Target: DUF6916 domain-containing protein, from Methylococcaceae.

Target sequence: MTTTLDFFTPHLDTVFTAVLDGDLLFPLTLFEAGALPSHPYPGQVRAPFQLRFRGENTIFLHQRIHRLRHEALGELEIFLVPIGEEAGRFIYQAVYN

Starting binder sequence: NKRRFAMAYGFDVTVKNKKDLLEYLEEMLEYAEEGDEDALEELMLEVGDEASGELDPIMIDLMNKVFNGDPTAEQIIEIIKAVIEENQ

All structures and binding outcomes here were computed, not measured.

## Mutant 1: M63F

The starting design served as the first reference. M63F replaced a helix 4 methionine that lay against target I65 and F79. This substitution was predicted to strongly disfavor binding. The mutant could not be placed reliably on the target, perhaps because a rigid ring did not fit where the flexible methionine had.

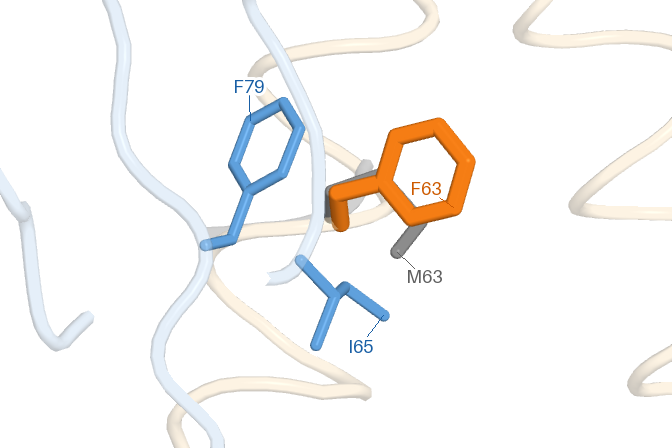
M63F beside target I65 and F79, with the old side chain gray, the new one orange and target residues blue. Dashes in these pictures mark polar contacts in a single prediction; a bond that most other predictions lack is treated as absent in the text.

## Mutant 2: D56K

D56K reversed the charge of a helix 4 aspartate hydrogen-bonded to target Q63. The mutant was dropped, with far worse predicted binding. No dependable complex emerged, but the longer, positive lysine may have been unable to replace a bond that supported the starting pose.

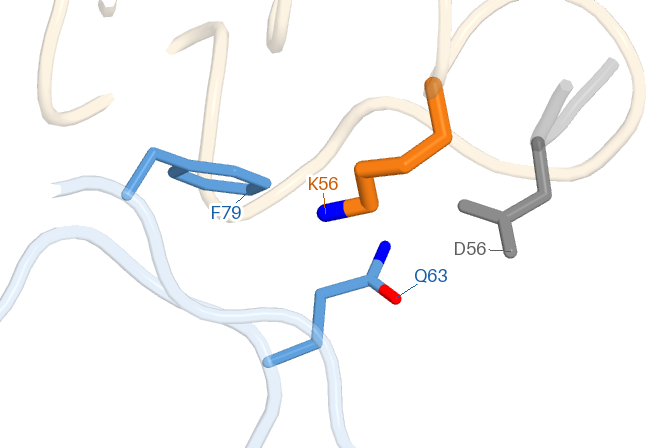
D56K with target Q63 and F79.

## Mutant 3: Q75F

Q75F put an aromatic ring in helix 5, where glutamine had rested on target V45. Under this substitution, predicted affinity went down sharply. The binding mode became uncertain, possibly because phenylalanine was too bulky beside this target loop.

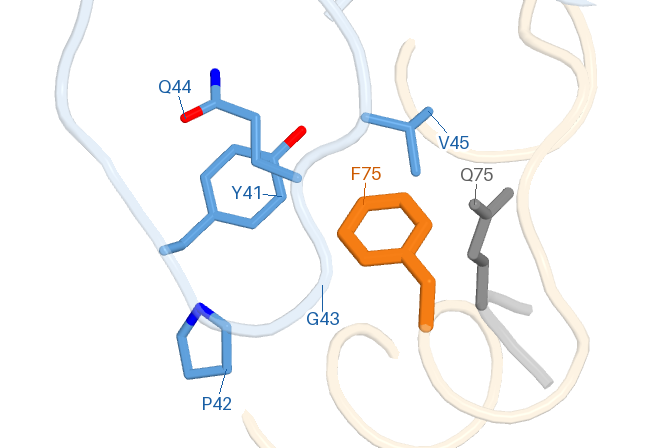
Q75F with the target stretch from Y41 to V45.

## Mutant 4: E78L

E78L removed the charge from a helix 5 position that contacted target P42 and G43. When it was introduced, predicted binding improved greatly, and the mutant became the reference.

Leucine touched the same two residues, but the binder shifted on the target. Binder F67 gained contact with target F79, and binder E41 no longer sat near the like charge of target E77. In exchange, binder L45 left target I65, and binder D49 lost its hydrogen bond to target H62. The benefit probably came from the new pose, with its added aromatic packing and reduced repulsion, more than from leucine's own contacts.

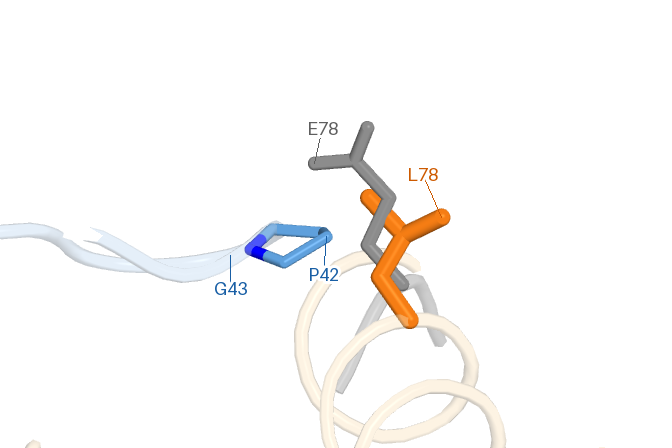
E78L with target P42 and G43.

## Mutant 5: F67Y

F67Y added a hydroxyl to the helix 4 ring seated on target I65 and F79. The mutant was modelled as a much weaker binder than the reference. Tyrosine kept target I65 but left F79 and hydrogen-bonded to E77. Some starting contacts returned, including binder L45 with target I65 and binder D56 with target Q63. Satisfying the hydroxyl may have drawn the ring away from its hydrophobic partner.

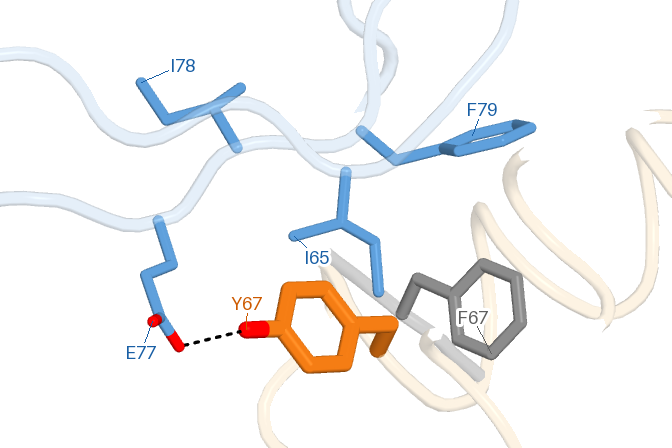
F67Y with target I65, E77, I78 and F79.

## Mutant 6: E41P

E41P replaced a helix 3 glutamate that now leaned on target I65. Predicted affinity stood far below that of the reference. Proline made no lasting target contact, and helix 4 repacked: binder I60 traded target V81 for Q63 and F79, while binder F67 lost target F79. Lacking a backbone NH, proline may have disturbed helix 3 and with it the binder's seating.

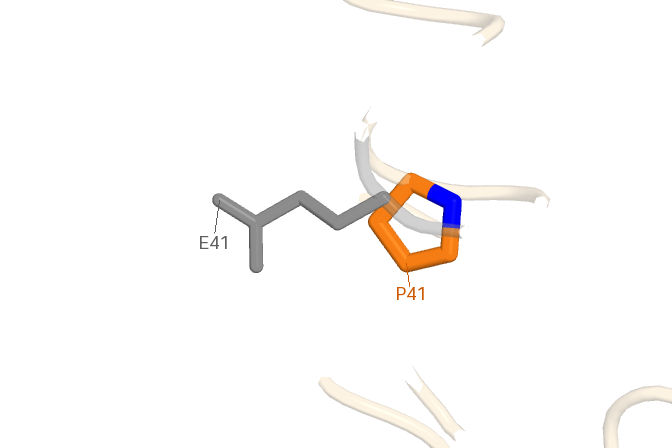
E41P, with the old binder laid onto the new pose and no target residue near enough to draw.

## Mutant 7: I60R+N64H+K65Y+L78M

In helix 4, I60 had touched target V81, N64 target V95, and K65 target Y41 and N97. In helix 5, L78 had touched target P42 and G43. Together, the four substitutions were predicted to disfavor binding heavily.

Binder R60 kept target V81, and binder H64 reached target F79, A94 and V95. However, binder Y65 lost target N97, and binder M78 only grazed target P42. These losses, or a charge beside a hydrophobic valine, could have been responsible, but no single cause could be separated out.

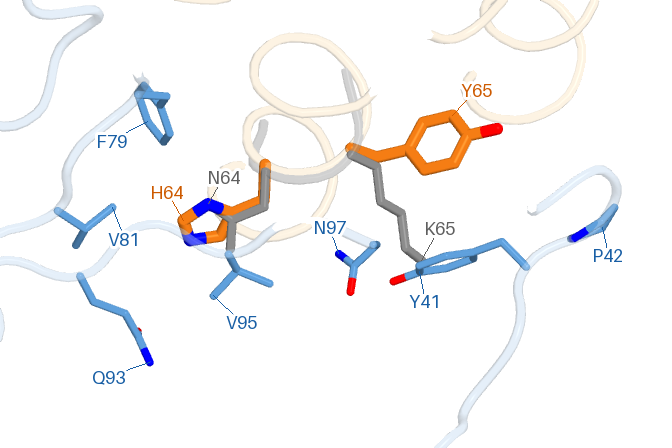
N64H and K65Y with target residues including Y41, F79, V95 and N97.

## Mutant 8: I60N

I60N placed a polar amide in helix 4, where isoleucine had met target V81. The mutant was predicted to bind worse and was dropped. Asparagine left target V81 and hydrogen-bonded to target Q63, which apparently did not repay the lost hydrophobic contact.

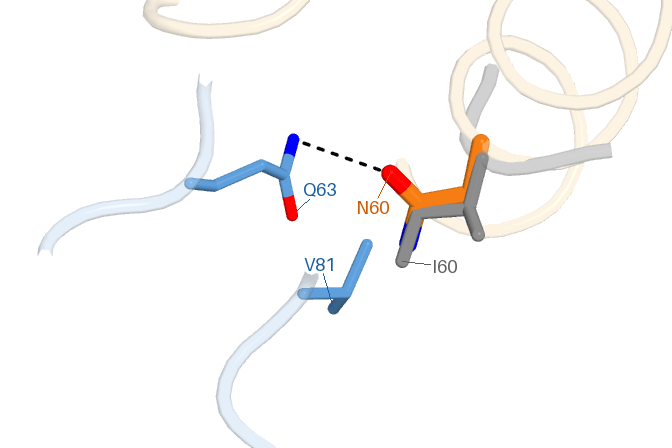
I60N with target Q63 and V81.

## Mutant 9: I79F

I79F enlarged the helix 5 residue that sat against target Y41. Computed affinity fell steeply under this substitution. No trustworthy pose remained to inspect, though the space beside the target tyrosine may have been too tight for a second ring.

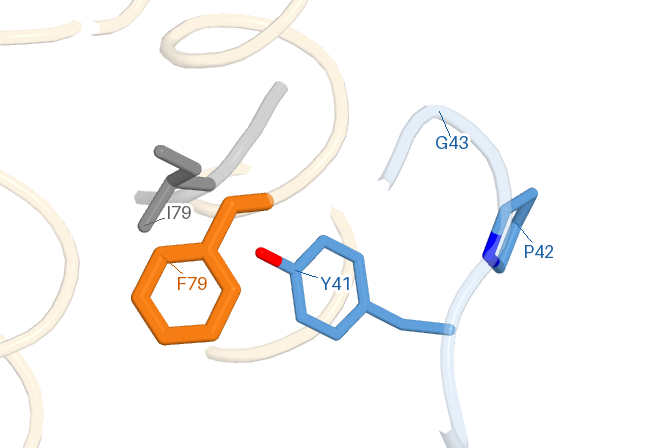
I79F with target Y41, P42 and G43.

## Mutant 10: G48D+I60L+N68L+L78G

Binder G48, in helix 3, had brushed target Q63, while binder I60 contacted target V81 and binder L78 contacted target P42 and G43. N68, in helix 4, had hydrogen-bonded to the backbone of target F79 and V95 and rested against target F79 and Y96. When the four substitutions entered the reference, predicted binding declined severely.

The complex could not be modelled with confidence. Leucine cannot make the side-chain hydrogen bonds of binder N68, and glycine tends to loosen a helix, but neither explanation was tested alone.

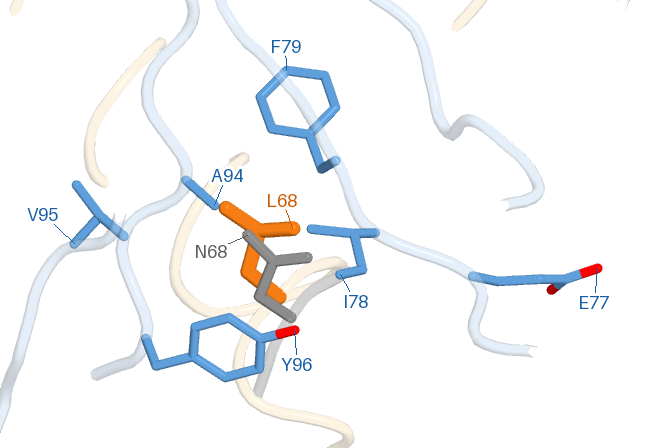
N68L laid onto the earlier design's pose, with target residues including F79, V95 and Y96.

## Mutant 11: G69A

G69A added a methyl group at the end of helix 4, where the glycine backbone hydrogen-bonded to target R46. The mutant was a far weaker predicted binder than the reference. Alanine kept that bond, so the contacts did not explain the loss. Glycines at helix ends often adopt backbone angles that strain other residues, which may have applied here.

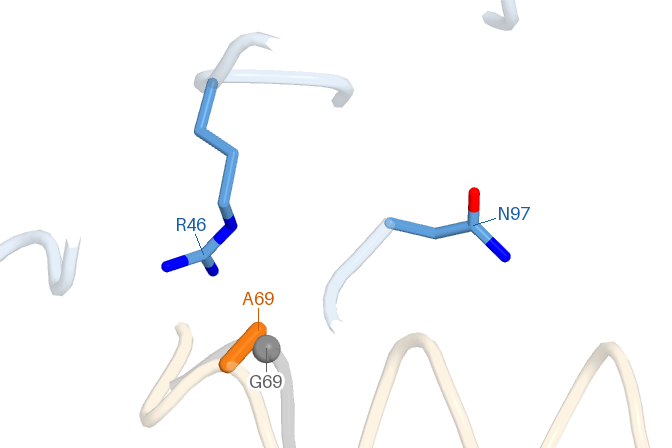
G69A with target R46 and N97.

## Mutant 12: D70E

D70E lengthened an acidic side chain in the loop after helix 4, where aspartate had only skimmed target T3 and R46. Predicted affinity stood above that of the reference, and D70E was carried forward alongside E78L. Glutamate formed a hydrogen bond to target T3 and a salt bridge with target R46. Its extra methylene probably brought the carboxylate within reach of both.

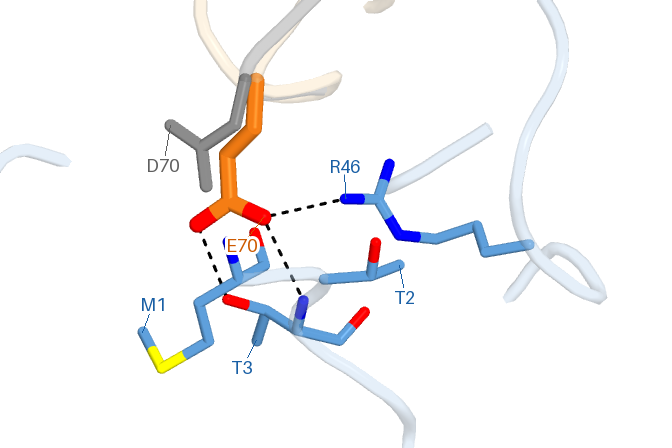
D70E with target M1, T2, T3 and R46.

## Mutant 13: L78E

L78E restored the original helix 5 glutamate in place of a leucine that by now made only slight contact with target P42. The reversion was predicted to strongly disfavor binding.

Glutamate contacted target P42 and G43, but the pose shifted and features of the starting interface returned. Binder F67 lost target F79, and binder E41 left target I65 to sit near target E77 again. Binder L45 and D49 regained their old partners. This mirror image of mutant 4 suggested that binder position 78 acted through the overall pose.

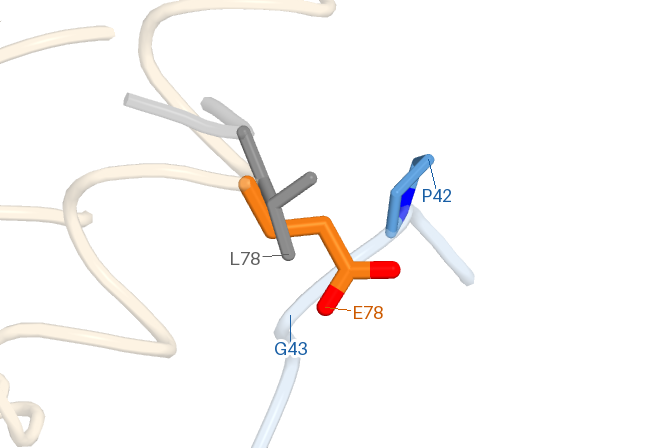
L78E with target P42 and G43.

## Mutant 14: E41Y+L45F+S52T+I77V

In helix 3, E41 had rested on target I65, and L45 had lightly touched target R64 and F79. Binder S52, in a loop, and I77, in helix 5, had no consistent target partner. The mutant was dropped for worse predicted binding.

Binder Y41 lost target I65, binder F45 merely brushed target R64, and the other two positions stayed out of contact, although binder Q75 picked up target G43. The loss at binder position 41, also seen with proline, may have contributed but was not isolated.

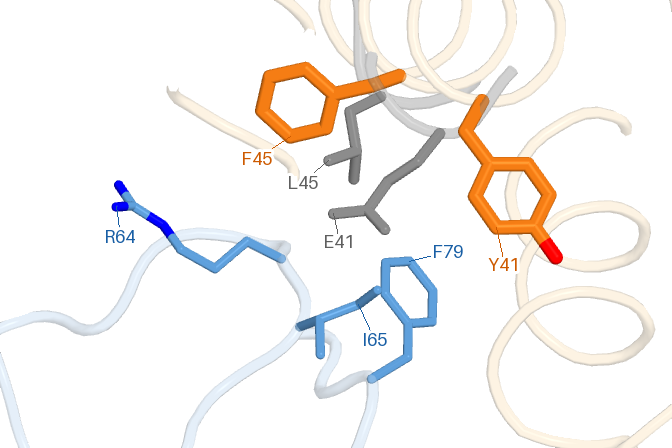
L45F and E41Y with target R64, I65 and F79.

## Mutant 15: K19E

K19E reversed a charge in helix 2, at a position with no persistent target contact. Predicted affinity held steady, and the reference was retained. Glutamate found no target partner either, which probably explained the indifference to charge.

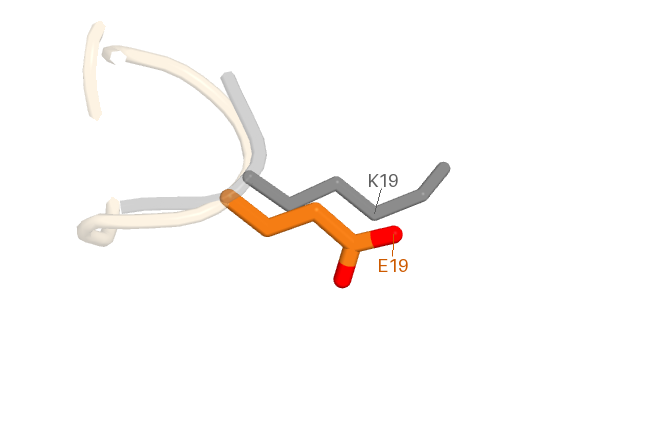
K19E, with no target residue close enough to draw.

## Mutant 16: D56S

D56S replaced the helix 4 aspartate, which in this reference no longer engaged the target. Predicted binding stayed about the same when serine was introduced, and the substitution was not kept. Serine also remained out of contact, while binder Q75 gained target G43. Aspartate seemed dispensable in this pose, whereas D56K had been tried when it still bonded to target Q63.

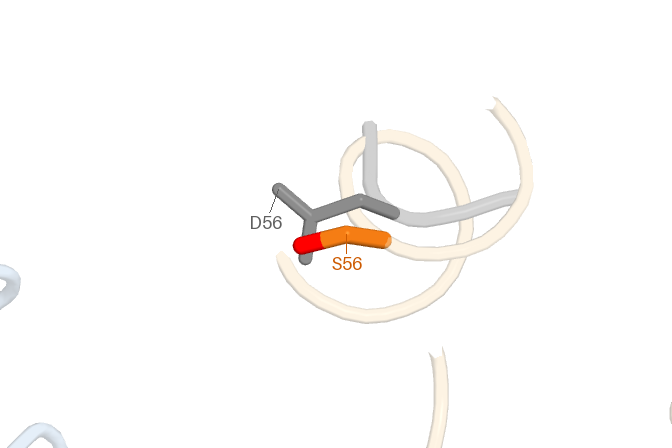
D56S, with no target residue within drawing distance.

## Mutant 17: Y31F+S52T+L78E+K81E

Binder Y31 in helix 2, S52 in a loop and K81 in helix 5 had no stable target contacts, and binder L78 only grazed target P42. The combined mutant was a stronger predicted binder and became the reference.

Binder E78 likewise just grazed target P42, and the other three stayed off the target. Binder Q75 gained target G43, but that had also happened in mutants 14 and 16 without improvement, so the contacts did not account for the result. Unlike in mutant 13, glutamate returned without costing binder F67 its contact with target F79. The accompanying substitutions may have stabilized the pose indirectly, though none could be credited individually.

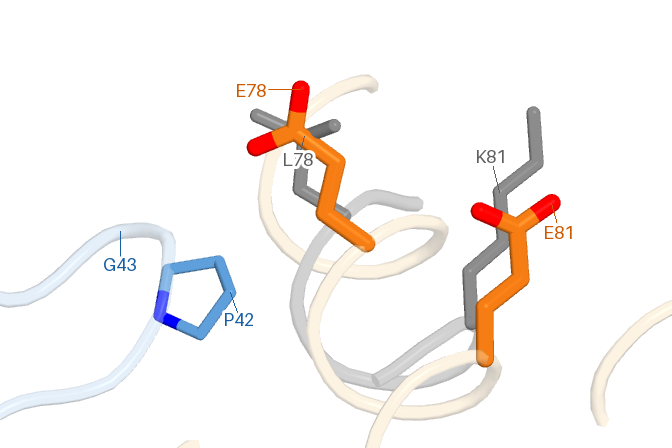
L78E and K81E with target P42 and G43.

## Mutant 18: I60L+N68S+E70D+A82V

Binder I60 had contacted target V81, and binder N68 had bridged the backbones of target F79 and V95. Binder E70 had bonded to target T3 and R46, and A82, in helix 5, had sat against target P42. Predicted affinity after these substitutions stood far below that of the reference.

Binder L60 kept target V81. Binder S68 retained target V95 and Y96 and bonded through its backbone to target R46, but lost target F79. Binder D70 gave up the hydrogen bonds and salt bridge, binder G69 lost its bond to target R46, and binder V82 left target P42. Shortening two polar anchors was a plausible cause, although the substitutions were only tested together.

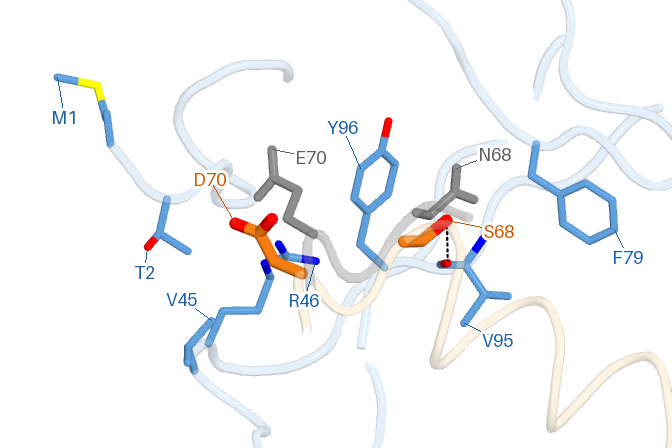
N68S and E70D with target residues including R46, F79, V95 and Y96.

## Final design

Mutant 17 was the best overall, with a confidently modelled interface and far better predicted binding than the starting design. It differed from the start by Y31F+S52T+D70E+K81E, since E78L had been adopted and later reversed.

Final binder sequence: NKRRFAMAYGFDVTVKNKKDLLEYLEEMLEFAEEGDEDALEELMLEVGDEATGELDPIMIDLMNKVFNGEPTAEQIIEIIEAVIEENQ

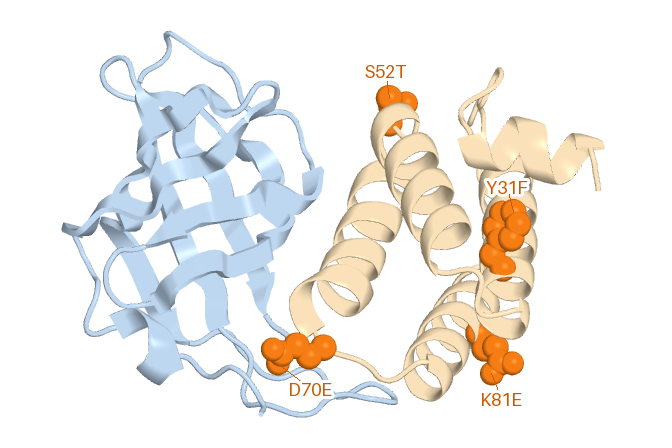
The final complex, with the target pale blue, the binder pale orange and side chains that differ from the start as orange spheres.

## What the predictions favored

The predictions favored a binder that laid helix 4 across the target's strands, with hydrophobic side chains of fitting shape: I60 on target V81, flexible M63 on target F79, and F67 on target I65 and F79. Binder N68 supplied an amide for the backbone of target F79 and V95. Binder N64 and K65 flanked this patch, and binder E41 did best against target I65 and away from target E77.

Where helix 4 ended, the preferred pair was glycine at binder position 69 and glutamate at 70, long enough to reach target T3 and R46. Helix 5 met the target's Y41 to G43 loop through polar Q75, aliphatic I79 and small A82. Binder position 78 depended on context: leucine was far better than glutamate in single substitutions, yet glutamate was accommodated alongside Y31F+S52T+K81E.

On the binder, the predictions argued against phenylalanine at 63, 75 or 79, asparagine at 60, a ring hydroxyl at 67, alanine at 69, proline at 41 and, in the starting pose, lysine at 56. At both 60 and 67, keeping a hydrophobic contact was favored over trading it for a new hydrogen bond.